Changing an antibody interface with ApaG

The antibody Fv studied here covers a face of beta strands and their adjoining loops on ApaG from Pseudomonas aeruginosa. Every structure and binding effect described is inferred by computation, and none has been measured.

Target sequence: MSDTQHQVNVRVDTRYLPEQSAPEQNRFAFAYTVTIENQGEVPAQLLSRHWIITDGDGRTQEVRGAGVVGEQPLIAPGAQHTYTSGTVLATRVGSMRGSYQMLGSDGIAFDAAIPVFRLAVPGALH

Starting antibody: VH: QVQLVESGGGVVQPGRSLRLSCAASGFTISSYGMHWVRQAPGKGLEWVAVIDYDGSKTYSVDSVKGRFTISRDNSKNTLFLQMNSLRAEDTAVYYCAKSDNEGDPFGPFYVWGQGTTVTVSS VL: QSVLTQPPSVSAAPGQKVTISCSGSSSSIPLEMASWYQQLPGTAPKLLIYDSNKRRSGIPDRFSGSKSGTSTTLGITGLQTGDEADYYCGTVDFLTASQVFGGGTKLTVL

In silico complex, binder last:
Amino acid sequence: MSDTQHQVNVRVDTRYLPEQSAPEQNRFAFAYTVTIENQGEVPAQLLSRHWIITDGDGRTQEVRGAGVVGEQPLIAPGAQHTYTSGTVLATRVGSMRGSYQMLGSDGIAFDAAIPVFRLAVPGALH
Amino acid sequence: QVQLVESGGGVVQPGRSLRLSCAASGFTISSYGMHWVRQAPGKGLEWVAVIDYDGSKTYSVDSVKGRFTISRDNSKNTLFLQMNSLRAEDTAVYYCAKSDNEGDPFGPFYVWGQGTTVTVSS
Amino acid sequence: QSVLTQPPSVSAAPGQKVTISCSGSSSSIPLEMASWYQQLPGTAPKLLIYDSNKRRSGIPDRFSGSKSGTSTTLGITGLQTGDEADYYCGTVDFLTASQVFGGGTKLTVL
Repeated sequence: MSDTQHQVNVRVDTRYLPEQSAPEQNRFAFAYTVTIENQGEVPAQLLSRHWIITDGDGRTQEVRGAGVVGEQPLIAPGAQHTYTSGTVLATRVGSMRGSYQMLGSDGIAFDAAIPVFRLAVPGALH
Repeated sequence: QVQLVESGGGVVQPGRSLRLSCAASGFTISSYGMHWVRQAPGKGLEWVAVIDYDGSKTYSVDSVKGRFTISRDNSKNTLFLQMNSLRAEDTAVYYCAKSDNEGDPFGPFYVWGQGTTVTVSS
Repeated sequence: QSVLTQPPSVSAAPGQKVTISCSGSSSSIPLEMASWYQQLPGTAPKLLIYDSNKRRSGIPDRFSGSKSGTSTTLGITGLQTGDEADYYCGTVDFLTASQVFGGGTKLTVL
């Protein structure tokens, strides 16, 4: 298959926000910076996101919505889009994964996978 | 085309109640955190309350806890604010606002309504 | 309650540049997720900047944002009389599960 036309790489950098957390209330805040790079051959527009968030107790939450931080960027070949967001977990560890729903300028829809990444308070096992 | 329209404001006496509504069009609120933000005459913006996309989490500013309740009806694409035990300091223009922060209802407010005015006076 | 501090007013002539500061405690406020809003007289606020330095789609590149230390700054170049408005910074406060706004800055274009 000609997947080289529709190649979008997603990288995520995370950090724990200790000064924005309240461990005694089971509130653990994290920031994550997402970099979305078009490694394909056609411009691709990000239309929507799908997140699966899993906490340390195995509870999951799904989030779907248009855009990212209110934007639907058109990402040219070789270009990237970066944004920062945050979330609060009820546990000291958890994970996130998902996909972005993309539309190529050639009219072909495809998903850009968001590989699973860990959210953890420093020093926490798991 | 994306639009939020508030209604239900008015002039009321202290201790009375009002219910504000915010009707959304051009998008469905079921994917977003929804907020109320108020602005007293001649003053700055003050965040009031938030409800997450499915209504499972709500938060409000301390000055309204126990008096105001935020709610949503996703099937009617409508956000509500039930305001009980109103005080003079609740006098403000009330805006509804849409945020989207992935997995978290606390992101920036990129769609605002035009506001509805609540005046609490005796 | 609000931990974001803005100057109450700034002014400059048409065509000039102005900056508006927003200072917060780094211990309480994640300024990398800071936003800037414009409120024209008699209107609702409008999002200009998100993530401290990224322009919302459709916002002219005369508007810019930056972050340094415990401050975020809105910059406006090529000032126009239509830029006369109140400007607010804001960000999330995860400790209180709330949003916080600065007190606002009135920009006058002379």

H: and L: mark the antibody's heavy and light chains, each numbered sequentially. Unprefixed residues belong to the target. Each variant is made from, and compared with, the best design so far, called the incumbent.

What does H:E102→D/L:L95→K/L:A97→L do? H:E102, in CDR-H3, sits among Y32, R49, W51 and Y83. In CDR-L3, L:L95 rests on Q20 and L:A97 grazes R27.

Result: Predicted binding is about unchanged, and the starting design stays. H:D102 forms a salt bridge with R49, L:K95 hydrogen-bonds to the Q20 backbone, and L:L97 reaches R27 and V88. Losses elsewhere may offset these gains.

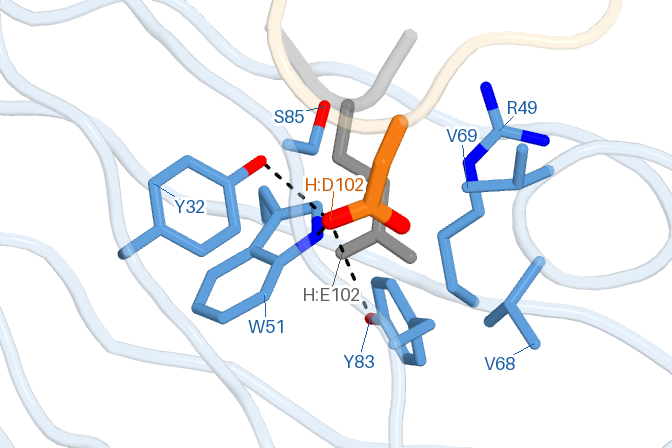
H:E102→D beside Y32, R49, W51 and Y83, with the old side chain gray, the new orange and target residues blue. Each close-up shows one of several predicted models, with close polar atoms joined by dashes; a bond that most other predictions lack is treated as absent in the text.

L:S27, in CDR-L1, only brushes E19. How does L:S27→K fare?

Result: The change is predicted to be tolerated but is not kept. Lysine lies against E19 without a salt bridge, so the opposite charges apparently add little.

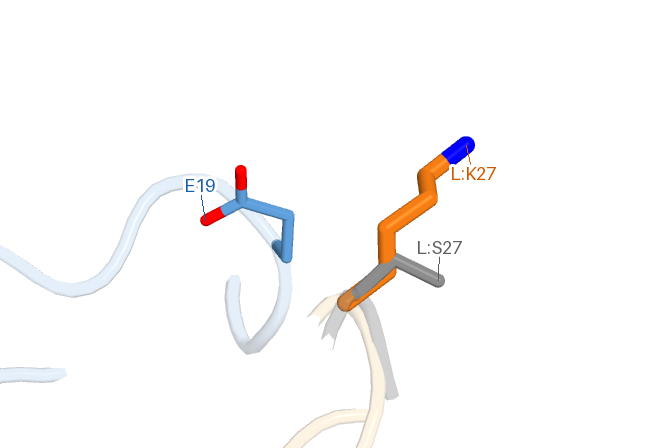
L:S27→K beside E19.

What follows from H:Y32→F/H:D100→Y/H:N101→Y/L:F94→Y? H:Y32 grazes A66, H:D100 pairs with R49, and H:N101 lacks steady contact. L:F94 nestles among L17, Q20, A29, G86 and V88.

Result: This variant is predicted to impair binding severely. No reliable pose emerges, so contacts cannot explain it. Crowding in CDR-H3 or a hydroxyl in a largely nonpolar site could contribute.

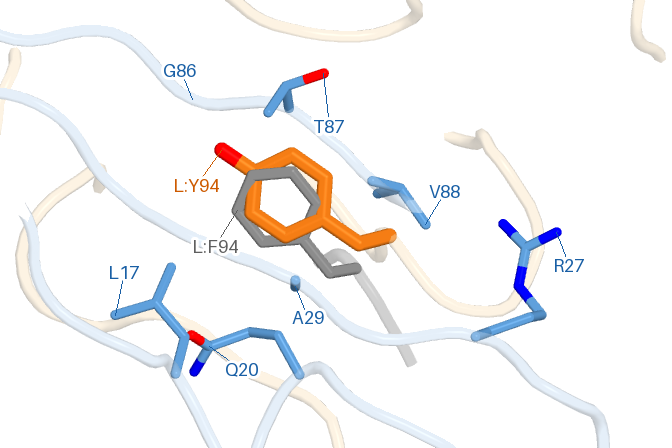
L:F94→Y with L17, Q20, A29 and V88.

How does H:S31→D/H:E102→D/L:A97→L compare? H:S31, in CDR-H1, skims R49, R64 and G65, H:E102 occupies the aromatic site beside R49, and L:A97 grazes R27.

Result: It is a better predicted binder and becomes the incumbent. H:D31 meets G65 and L:L97 meets R27. H:D102 pairs with R49 while hydrogen-bonding to Y32, W51 and Y83. The shorter acid plausibly suits this site, but the first variant also carries it without benefit, so credit belongs to the combination.

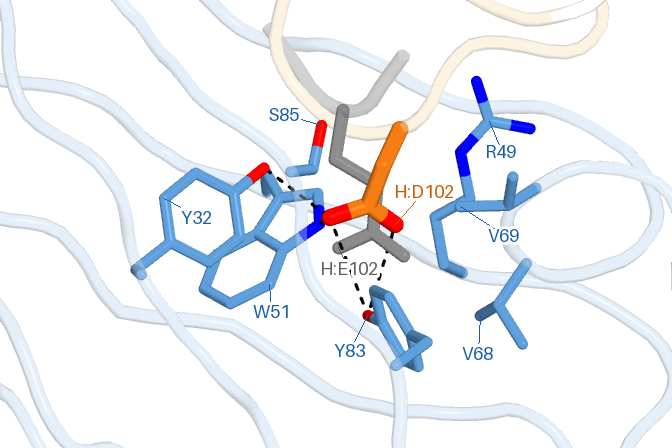
H:E102→D among Y32, R49, W51, Y83 and S85.

What is the effect of H:N101→G/H:D104→E/L:M33→F/L:L95→K? The H:N101 backbone bonds to R49, and H:D104 skims S85 through T87. L:M33 covers T84 and S85, while L:L95 contacts Q20 and R27.

Result: Together the changes are predicted to improve binding, and all are carried forward. H:E104 hydrogen-bonds to T87 and the V88 backbone, probably through its longer reach. H:G101 and L:K95 make backbone-to-backbone bonds with V69 and Q20 respectively, and L:F33 covers the same patch as methionine. No single contribution is isolated.

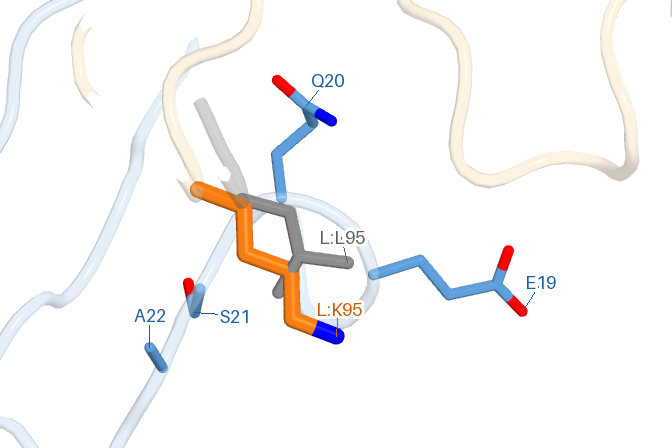
L:L95→K beside E19, Q20, S21 and A22.

What happens with L:S28→K/L:E32→Q/L:D93→H/L:F94→T? L:S28 bonds through its backbone to E19 and Q20, L:E32 pairs with R15, and L:D93 brushes Q20. L:F94 lies against Q20, A29, G86 and V88.

Result: The variant is a poorer predicted binder, and its pose shifts. L:K28 gains a salt bridge with E19, but L:Q32 loses the one with R15, and L:T94 touches only E19 and Q20. The lost charge pair and aromatic packing probably outweigh the gain.

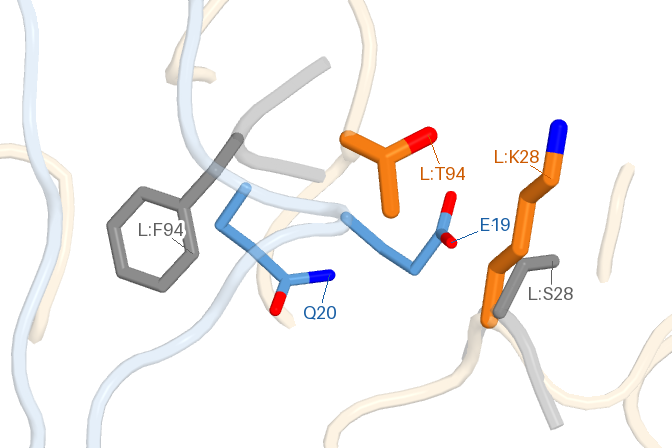
L:F94→T/L:S28→K near E19 and Q20, with the old binder overlaid on the new pose.

How about L:S28→N/L:P30→T/L:E32→S/L:F94→L? L:S28, L:P30 and L:F94 all contact Q20 on the target's helix, and L:E32 pairs with R15.

Result: The set is predicted to be highly damaging, with no dependable pose to interpret. It again removes both L:E32 and L:F94, suggesting that at least one matters.

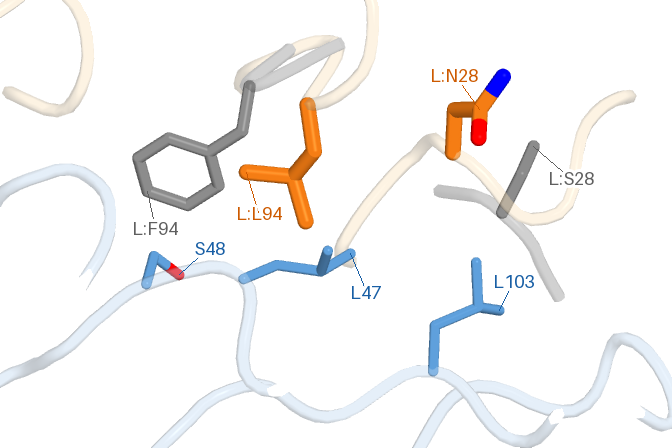
L:F94→L/L:S28→N near target residues L47, S48 and L103, with the old binder overlaid on the new pose.

What does H:Y53→T/H:E104→D/L:S28→F/L:L97→G bring? H:Y53, in CDR-H2, rests on V63, and H:E104 bonds to T87 and V88. L:S28 contacts E19 and Q20, and L:L97 leans on R27 and V88.

Result: It is far inferior by the score. L:F28 keeps serine's contacts, but the three shortened side chains lose most or all of theirs. That combined retreat from the surface may explain the decline.

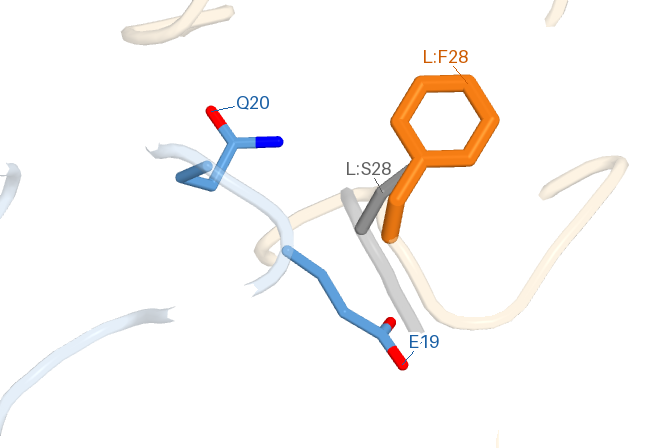
L:S28→F beside E19 and Q20.

L:K95 lies against Q20 and bonds through its backbone to Q20 and R27. What does L:K95→I do alone?

Result: It is predicted to impair binding. Isoleucine keeps the packing and the R27 bond but loses the backbone bond with Q20, which leucine also lacks. Lysine may better accommodate the loop shape that bond requires.

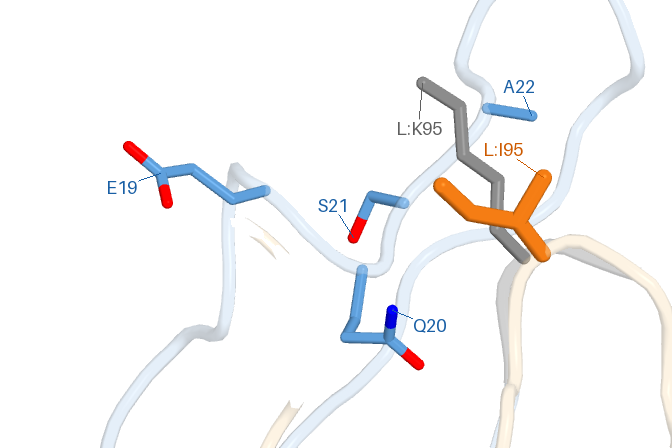
L:K95→I beside E19, Q20, S21 and A22.

Where does H:Y53→T/H:E104→D/H:Y110→G land? H:Y53 touches V63, H:E104 holds T87 and V88, and H:Y110 bonds to the V69 backbone while covering G70.

Result: The changes are predicted to be tolerated, and the incumbent stands. All three positions lose contacts, perhaps offset by new ones such as H:Y32 with A66 and L:F33 with L17. The earlier steep decline with H:Y53→T/H:E104→D therefore probably involves the accompanying L:S28→F or L:L97→G.

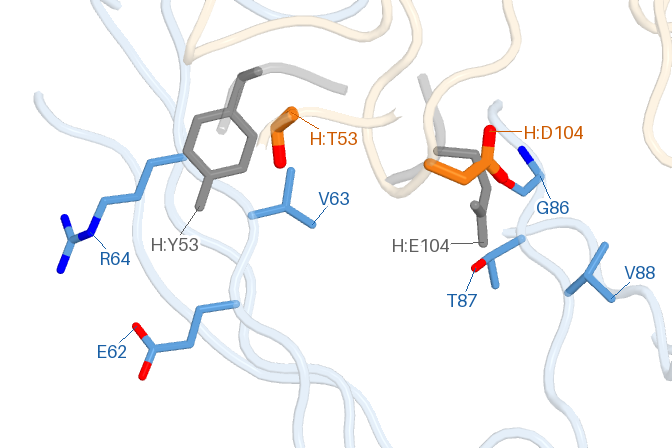
H:E104→D/H:Y53→T with V63, G86, T87 and V88.

L:V92, in CDR-L3, makes only glancing contact with Q20. What comes of L:V92→P?

Result: Proline is predicted to be advantageous, and this variant becomes the incumbent. L:P92 has no steady target contact, so contacts do not explain the gain. Its ring restricts the backbone and might steady the loop bearing L:F94 and L:K95.

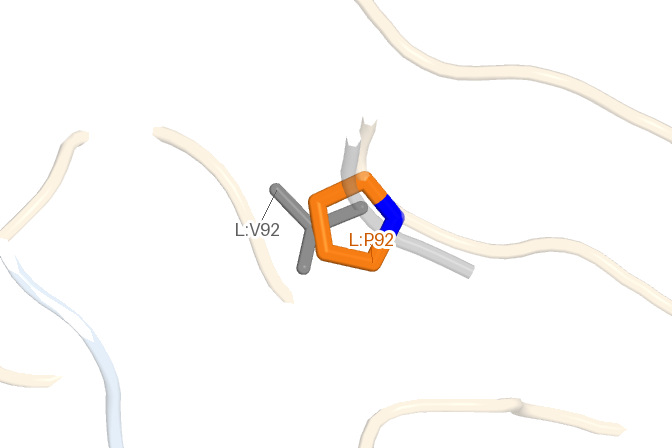
L:V92→P, with no target residue near enough to draw.

How does H:E104→D/L:I29→K/L:P30→G fare? H:E104 engages T87 and V88, L:I29 brushes Q20, and L:P30 rests against Q20.

Result: It is about level by the score and is not adopted. H:D104 bonds to S85 instead, and L:G30 nearly leaves Q20. L:K29 reaches L17 but brings positive charge near R15. The gains and costs may cancel.

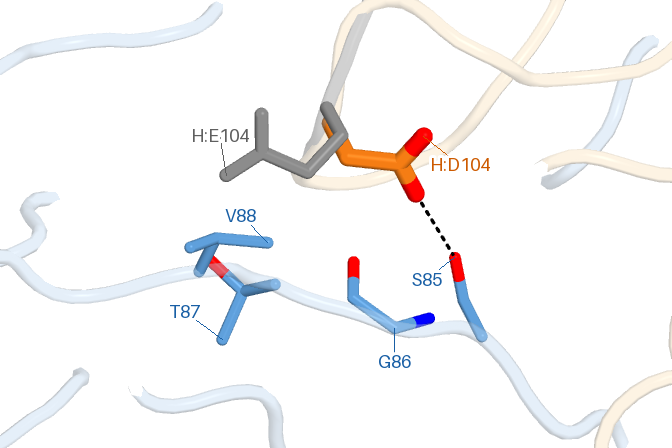
H:E104→D beside S85, G86, T87 and V88.

What follows from H:D100→W/L:P30→S/L:E32→W/L:K54→S? H:D100 sits against G70, L:P30 meets Q20, and L:E32 pairs with R15. L:K54, in CDR-L2, skims T82 and Y83.

Result: This is a far poorer predicted binder, without a trustworthy pose. Bulky tryptophans and removal of the acid facing R15 are possible causes, though no contacts can confirm either.

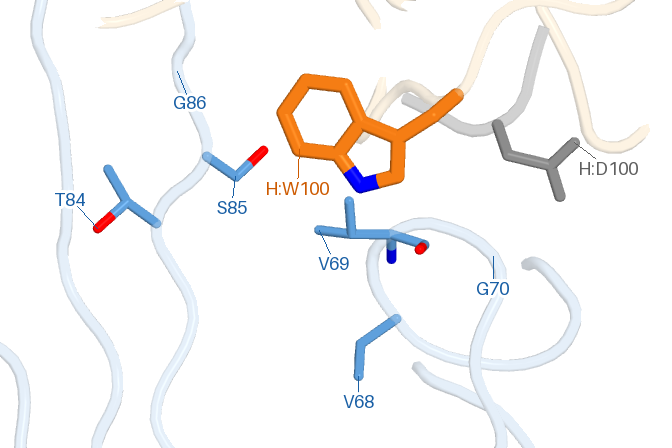
H:D100→W with V68, V69, G70 and S85.

What is the effect of H:D102→E/H:E104→D/L:K95→I/L:L97→F? H:D102 pairs with R49 in the aromatic site, and H:E104 engages T87 and V88. L:K95 runs along Q20 through A22, and L:L97 touches R27 and V88.

Result: The variant is inferior by the score. H:D104 and L:F97 keep most contacts, but H:E102 loses the R49 salt bridge and L:I95 the Q20 backbone bond. Because L:K95→I is predicted to be damaging alone, the other changes need not be responsible.

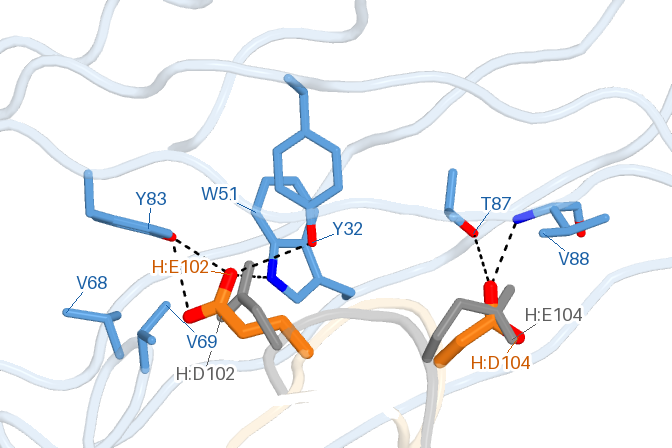
H:D102→E/H:E104→D with Y32, W51, Y83, T87 and V88.

The overall best design carries H:S31→D/H:N101→G/H:E102→D/H:D104→E and L:M33→F/L:V92→P/L:L95→K/L:A97→L. It is a far better predicted binder than the starting antibody, with a confidently modelled interface.

Final antibody: VH: QVQLVESGGGVVQPGRSLRLSCAASGFTISDYGMHWVRQAPGKGLEWVAVIDYDGSKTYSVDSVKGRFTISRDNSKNTLFLQMNSLRAEDTAVYYCAKSDGDGEPFGPFYVWGQGTTVTVSS VL: QSVLTQPPSVSAAPGQKVTISCSGSSSSIPLEFASWYQQLPGTAPKLLIYDSNKRRSGIPDRFSGSKSGTSTTLGITGLQTGDEADYYCGTPDFKTLSQVFGGGTKLTVL

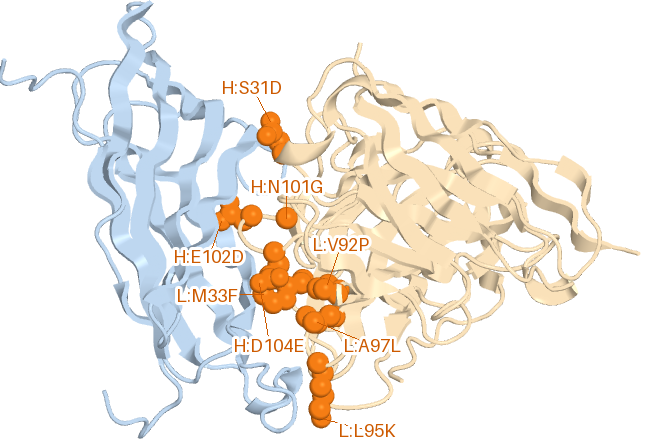
The final complex, with ApaG pale blue, the antibody pale orange and side chains that differ from the start as orange spheres.

Against this surface, the predictions favor a short acid at H:102, where it pairs with R49 and hydrogen-bonds to Y32, W51 and Y83. On the light chain they favor an acid at L:32 facing R15, phenylalanine at L:94 against A29, G86 and V88, and a sizeable nonpolar side chain at L:97 over R27 and V88. These preferences come from grouped changes. Single changes support proline over valine at L:92 and lysine over isoleucine at L:95, beside Q20.

Glutamate at H:104 reaches T87 and V88, although aspartate can be tolerated, as can smaller residues at H:53 and H:110. The predictions disfavor combinations that put a bulky aromatic at H:100 or give up L:E32 or L:F94.